# Antibody design against a Dimargaritaceae thioesterase domain-containing protein

Target (possibly one domain of the protein; residues unprefixed): MPLHHVRTVFRRFIRHNGFDAAILAQLAIIEATPGRVVCQVPVQQENTNRLGTAHGGWLATIVDVAGSLSIASYGRDKTGVSVDINTSYLSAAKLGDMLTVDAVCLKLGRNLAFTQVDLKVGEKQVATGRHTKHLGGQPPHPAKPEPSS

Starting antibody Fv (heavy chain H:, light chain L:, each numbered sequentially): VH: DVQLQESGPSLVKPSQTLSLTCSVTGDSKKNQNSSWIRKFPGNRLEYMGFVNDAEFAKYNPSLKSRISITRDTSKNQYYLDLNSVTTEDTATYYCANNLLQYWGQGTLVTVSA VL: DIVLTQSPATLSVTPGNSVSLSCRASQSIGLRVHWYQQKSHESPRLLIKYASIRESGIPSRFSGSGSGTDFTLSINSVETEDFGMYFCQQKGPFHSTFGGGTKLEIK

Modelled complex:
């Protein structure tokens, strides 16, 4: 049940982080399979710069959170800590647009997870990002509860 | 093609809890966060609050002590509980998606002794 | 709380004429105004979002304008199907308020 699990992890992000709640409470998780999460989030006035287009910092936060959710989609409760977040801004999203967020965990390794997040309005690519996370290492015990993908 | 429908009692006594259910049908990829809105006699609309996919809820400050909005994603249902009602809570209650693009047909709830 | 004042409370118009409905906010809200139509025995219908963006499927005779505190919904060449209640709404990220409504009725 990846969708339910991803939504549970997202709840923890917004319950324990006032910043994420303030800017992502309207994000809806519409699909989740192991290694992939699709979200929708509207561009509201609070998400725009003074030019009325989506704020780059807000878009980067979506890359951060959605990438983490793609890791969670494997059934993980903890998604690690960020090592690197890179976001390229390709086109503007305007006030009132609906962003579609497609987050994929490209590699779930023993110690690192590599994710890619693409943000679109319709067919228009608004932004693309990479989010690498450190998973906190291997357990010190011989058993490893989560497989690498 | 999302459809929302409210259900619950049409009559509630003062001091009781008003409980309503919003059932969502249609395209599962459009199953979005839900809001509750009510319309009083005299055509005044009041936004009551919302709940999102992660069961994060925010409420109208005037209702904060009395209101709870929850959801059950396995049933595509959202719930409104309004405690300690008075006759001033008599209204038509609507559920809607968080963008208020799709609304239920509304259900009249009368609070009367 | 942000108060939205709609005027006039009732507007009588002969079909074919044009009208403007006013919504005034108690403080600046940027472009966060949305307009709804509600006919008798129907649910509200979103017409305009963010002051001026027409919702998909809404006839071009409906238009919105304004920013800050003063907002207008305009209906060019009113049709008989347009009669009913019109509400403005301000919507923040967590909470929203509605104006008191304007009733558009046949003259």

All structures and binding effects here are computed predictions, untested by experiment.

## Candidate 1

H:Asn33 in CDR-H1 grazes the target's Ala25–Ala28 stretch, while L:Leu31 in CDR-L1 packs against Leu95 and forms a backbone hydrogen bond to Gln45. Does H:N33D + L:L31Q leave predicted affinity intact?

Result: No, it drops sharply. No reliable bound structure emerges, and this pairing cannot show which mutation is responsible.

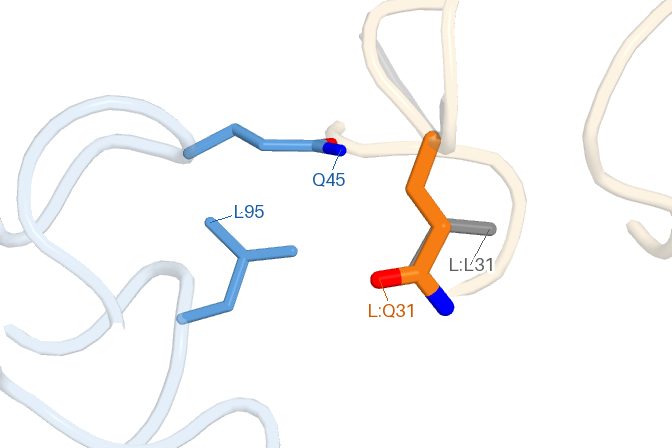
L:L31Q beside Gln45 and Leu95, with the old side chain gray, the new one orange and target residues blue. Each close-up shows one of several predicted models, with close polar atoms joined by dashes; a bond that most other predictions lack is treated as absent in the text.

## Candidate 2

H:N33D now stands alone, placing a negative charge where asparagine brushes Ala25–Ala28. Is this variant predicted to bind more strongly or weakly than the parent sequence?

Result: Far more weakly, again without a dependable pose. This mutation suffices to explain candidate 1. Aspartate probably suits this uncharged stretch poorly because it cannot donate hydrogen bonds to backbone carbonyls.

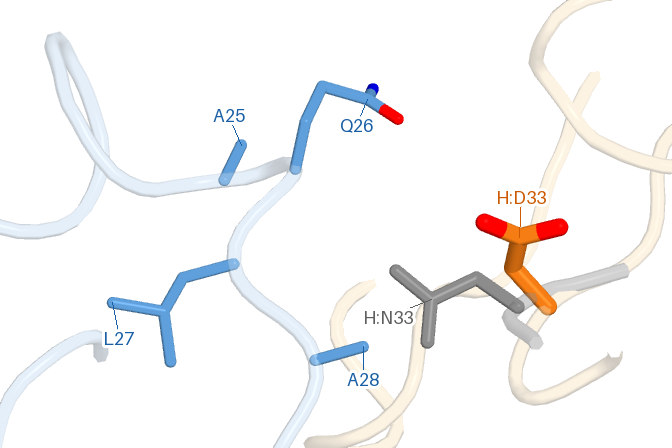
H:N33D with Ala25, Gln26, Leu27 and Ala28.

## Candidate 3

H:Ala54 in CDR-H2 rests against the helical residues Phe10 and Arg11, and L:Gly30 skims Gln45. Does H:A54Y + L:G30D push predicted affinity up or down?

Result: Down, steeply. The tyrosine adds Ile14 and hydrogen bonds to the Leu24 and Ala25 backbone, and the aspartate packs against Gln45. However, H:Asp53 loses its hold on Ala28 and Ile29, and L:Ile29 its hydrogen bond to Gln45. The added bulk may displace neighboring residues.

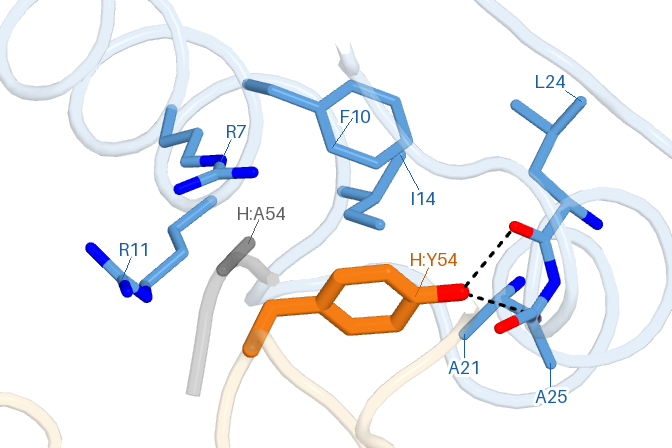
H:A54Y among Phe10, Arg11, Ile14, Leu24 and Ala25.

## Candidate 4

H:Phe56 covers Ile14, Ala21 and Ala25, while L:Lys91 lightly touches Gln26. What is the predicted effect of H:F56M + L:K91H on binding?

Result: Negative. Methionine keeps only Ile14, the histidine just reaches Gln44, and the L:Ile29 hydrogen bond disappears. Reduced hydrophobic coverage is a plausible cause, though either mutation could contribute.

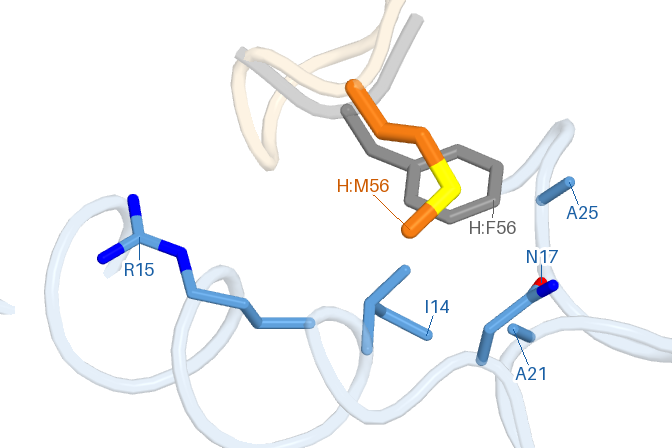
H:F56M near Ile14, Ala21 and Ala25.

## Candidate 5

H:Asn52 hydrogen-bonds to the Ala25 backbone. L:Lys91 grazes Gln26, and L:Pro93 meets Glu46 while its backbone bonds to Gln26. What does H:N52D + L:K91N + L:P93K do to predicted binding?

Result: It weakens it greatly, leaving the pose uncertain. Losing the asparagine's hydrogen-bond donor or proline's rigidity could matter, but the effects cannot be separated.

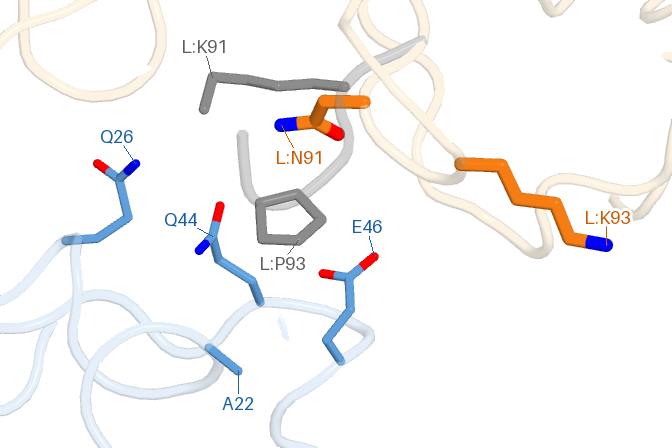
L:P93K and L:K91N near Gln26, Gln44 and Glu46, overlaid on the parent sequence's pose.

## Candidate 6

H:Lys29 forms a salt bridge with Glu31 on a target strand. Does predicted affinity survive H:K29I?

Result: No, it falls heavily, and no convincing complex forms. Isoleucine cannot pair with the carboxylate, which suggests that this salt bridge is an anchor.

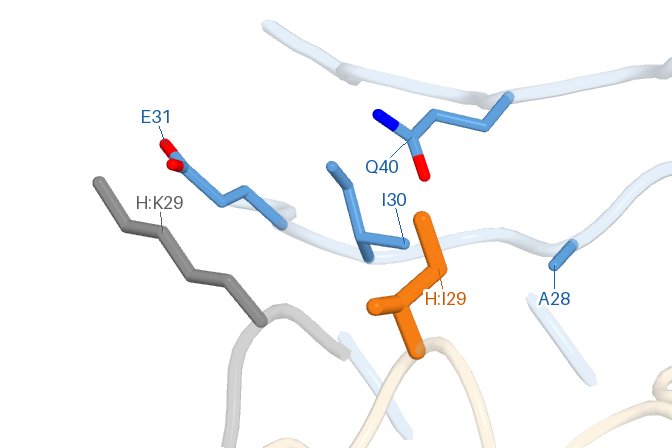
H:K29I near Ile30 and Glu31, overlaid on the parent sequence's pose.

## Candidate 7

L:Arg32 lies against Gln45 and makes a salt bridge with Glu46. Is L:R32Y a stronger or weaker predicted binder than the parent sequence?

Result: Much weaker, with no trustworthy placement. Tyrosine offers packing surface but lacks the positive charge that Glu46 appears to need.

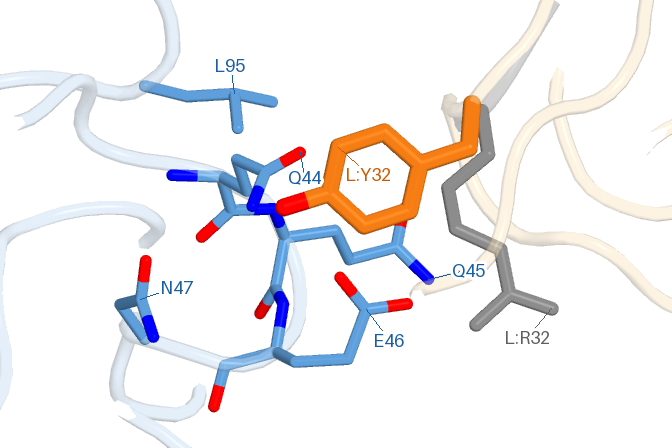
L:R32Y near Gln45 and Glu46, overlaid on the parent sequence's pose.

## Candidate 8

H:F56T puts a small polar residue in place of the ring spanning Ile14, Ala21 and Ala25. Would you expect affinity to move up or down?

Result: Down, in the prediction. Threonine scarcely reaches Ile14, and the L:Ile29 hydrogen bond is lost. As in candidate 4, H:Ala54 picks up Ile14, but this apparently cannot replace a broad ring over the nonpolar patch.

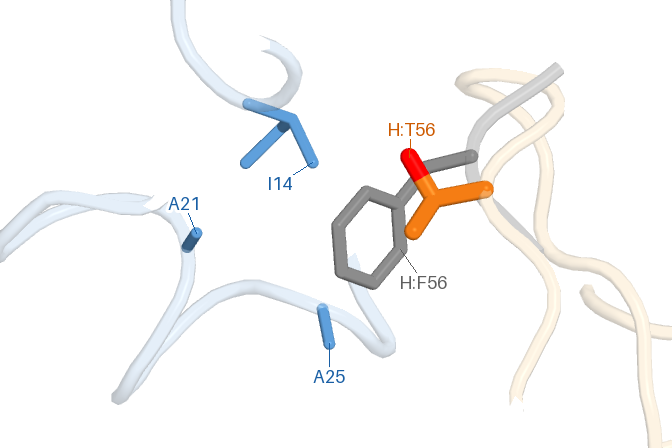
H:F56T with Ile14, Ala21 and Ala25.

## Candidate 9

H:Asp53 pairs with Arg7, touches Ala28 and hydrogen-bonds to the Ile29 backbone. L:Ile29 bonds to Gln45 through its backbone, and L:Arg32 pairs with Glu46. What is the predicted effect of H:D53F + L:I29V + L:R32F?

Result: Strongly negative, with the binding geometry unresolved. Both salt bridges become impossible. Given candidate 7, losing L:Arg32 may be explanation enough.

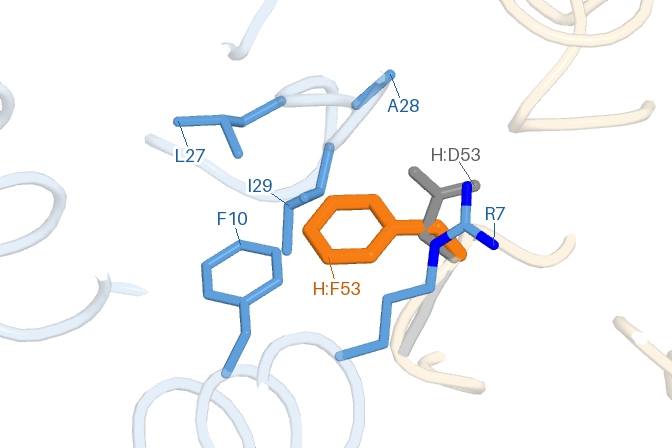
H:D53F near Arg7, Ala28 and Ile29, overlaid on the parent sequence's pose.

## Candidate 10

H:Lys29 pairs with Glu31, H:Ala54 touches Phe10 and Arg11, and L:Glu55 has no consistent target contact. What does H:K29Y + H:A54E + L:E55D do to modeled binding?

Result: It weakens it severely, and no pose is credible. As in candidate 6, the lysine is gone, so little can be concluded about the other mutations.

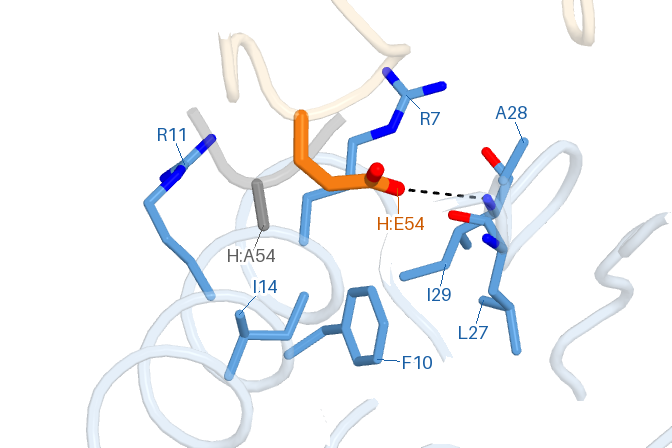
H:A54E near Arg7, Phe10, Arg11 and Ile14.

## Candidate 11

H:Asn33 brushes Ala25–Ala28, H:Asp53 engages Arg7, Ala28 and Ile29, and L:Tyr50 in CDR-L2 sits on Leu95 and Gly96. Does H:N33H + H:D53Q + L:Y50W leave predicted affinity unchanged?

Result: No, it increases, and this candidate becomes the parent sequence. Histidine packs against Gln26 and Ala28 and hydrogen-bonds to the Gln26 backbone. Glutamine gives up the salt bridge but keeps the Ile29 backbone bond and adds packing there, while H:Gln32 gains a hydrogen bond to Arg7. Tryptophan covers Gln44, Gln45 and Leu95. A closer fit along Gln26–Ile29 may explain the gain, although no mutation is isolated.

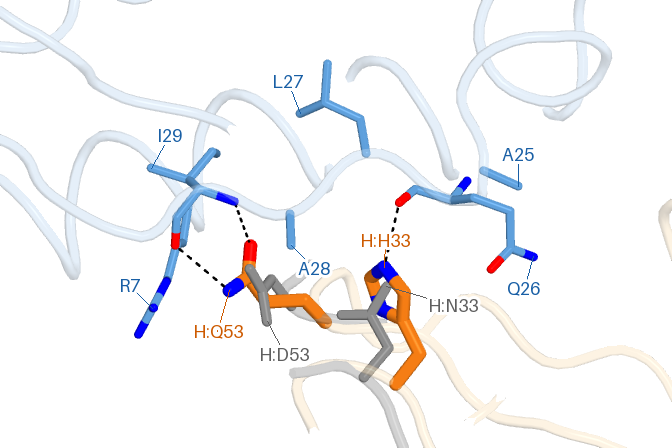
H:D53Q and H:N33H with Arg7 and Ala25–Ile29.

## Candidate 12

H:Asn98 in CDR-H3 hydrogen-bonds to Gln26, and L:Phe94 in CDR-L3 lightly contacts Ala21, Ala22 and Ala25. Is H:N98Y + L:F94Y predicted to be stronger or weaker than the new parent sequence?

Result: Weaker, so neither mutation is kept. H:Tyr98 packs against Gln26 and Gln44 and hydrogen-bonds to the latter, but L:Tyr94 makes no lasting contact. Its hydroxyl may be unwelcome beside the alanines.

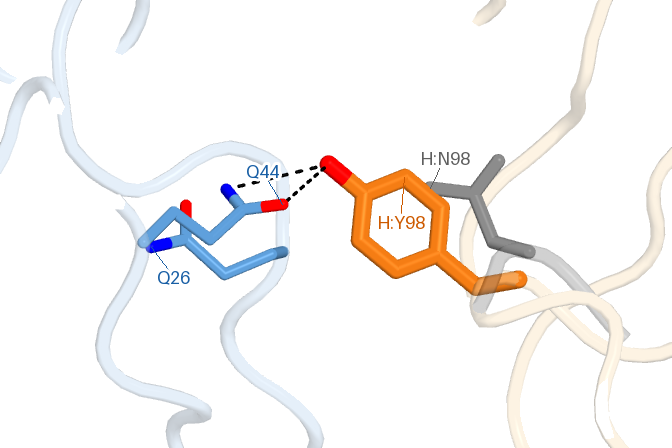
H:N98Y with Gln26 and Gln44.

## Candidate 13

H:Phe50 in CDR-H2 only grazes Gln26, the hydrogen-bond partner of H:Asn98. Does H:F50W + H:N98Y move predicted affinity up or down?

Result: Up, and both mutations join the parent sequence. Tryptophan packs against Ala25, and tyrosine again spans Gln26 and Gln44. H:His33 gains a hydrogen bond to the Leu27 backbone and H:Gln53 one to Arg7. Since H:N98Y also appears in candidate 12, the accompanying mutation seems to decide the outcome, and the tyrosine's own contribution is unknown.

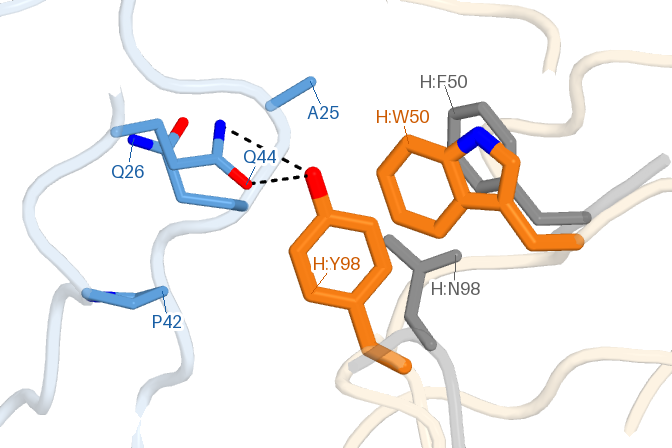
H:N98Y and H:F50W with Ala25, Gln26, Pro42 and Gln44.

## Candidate 14

H:Ala54 touches Arg11, H:Glu55 forms a salt bridge with it, and H:Phe56 covers Ile14, Asn17, Ala21 and Ala25. How would you sum up the predicted effect of H:A54W + H:E55W + H:F56Y?

Result: Very negative, with no well-defined complex. Three consecutive enlarged side chains probably crowd the helix, and the salt bridge is removed too.

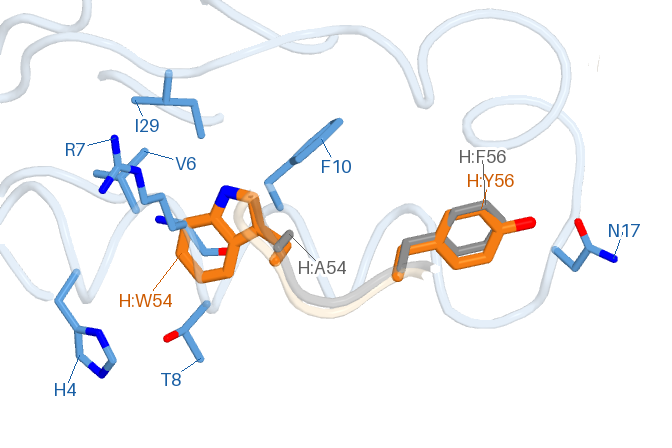
H:A54W and H:F56Y near Arg7, Phe10 and Asn17, overlaid on the parent sequence's pose.

## Candidate 15

In the parent sequence, the methyl group of H:Ala54 packs only against Arg11. What does H:A54V do to predicted binding?

Result: It strengthens it, and the mutation is carried forward. Valine contacts Arg7, Phe10, Arg11 and Ile14, although H:His33 loses its Leu27 bond. A compact hydrophobic group seems to fill space that tyrosine, glutamate or tryptophan may suit less well, though those appear only in combinations.

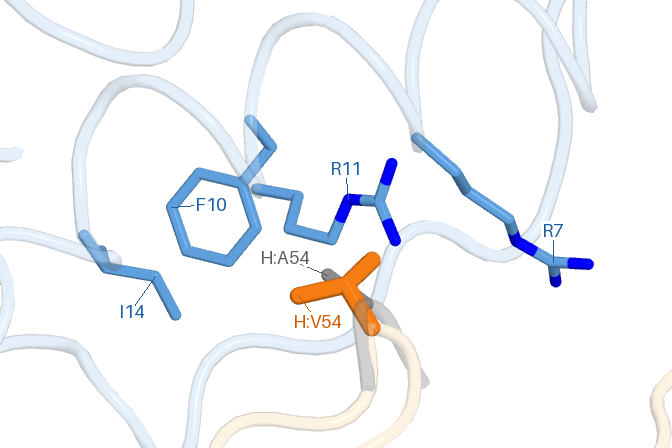
H:A54V with Arg7, Phe10, Arg11 and Ile14.

## Candidate 16

L:Trp50 lies over Gln44, Gln45 and Leu95. Does the reversion L:W50Y leave predicted affinity intact?

Result: Yes, it is about the same, and the parent sequence keeps tryptophan. Tyrosine returns to Leu95 and Gly96. L:Lys91 loses a hydrogen bond to Gln44, while L:Pro93 and L:Phe94 gain packing on Glu46 and Ala22. Either ring appears adequate, suggesting that candidate 11 owes its gain mainly to the heavy chain.

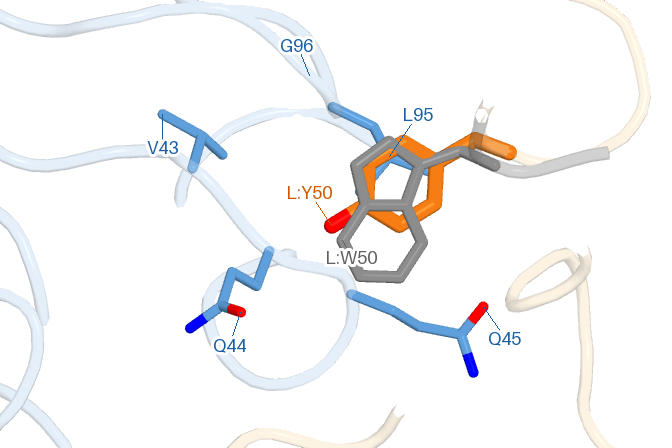
L:W50Y with Gln44, Gln45, Leu95 and Gly96.

## What this target wants

Candidate 15 is the best overall, carrying H:N33H + H:F50W + H:D53Q + H:A54V + H:N98Y + L:Y50W. It has a confidently modeled interface and is predicted to bind far better than the starting antibody.

Final sequence: VH: DVQLQESGPSLVKPSQTLSLTCSVTGDSKKNQHSSWIRKFPGNRLEYMGWVNQVEFAKYNPSLKSRISITRDTSKNQYYLDLNSVTTEDTATYYCANYLLQYWGQGTLVTVSA VL: DIVLTQSPATLSVTPGNSVSLSCRASQSIGLRVHWYQQKSHESPRLLIKWASIRESGIPSRFSGSGSGTDFTLSINSVETEDFGMYFCQQKGPFHSTFGGGTKLEIK

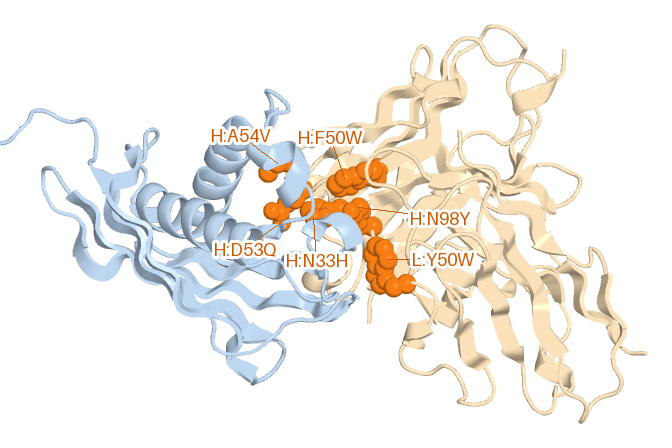
The final complex, with the target pale blue, the binder pale orange and side chains that differ from the start as orange spheres.

The predictions favor two positive anchors, H:Lys29 for Glu31 and L:Arg32 for Glu46. On the helical side, they favor compact, hydrophobic H:Val54 against Phe10 and Ile14, with the ring of H:Phe56 covering Ile14, Ala21 and Ala25.

Along Ala25–Ile29, the favored designs use neutral hydrogen-bonding side chains that reach the target backbone: H:His33, H:Asn52 and H:Gln53. Aromatic H:Trp50 and H:Tyr98, introduced together, pack around Ala25, Gln26 and Gln44, and either tryptophan or tyrosine serves at L:50 over Leu95.

The predictions argue against neutralizing either anchor, placing aspartate at H:33 or shrinking H:Phe56. More tentatively, they also disfavor crowding H:54 and H:55 with large aromatic rings.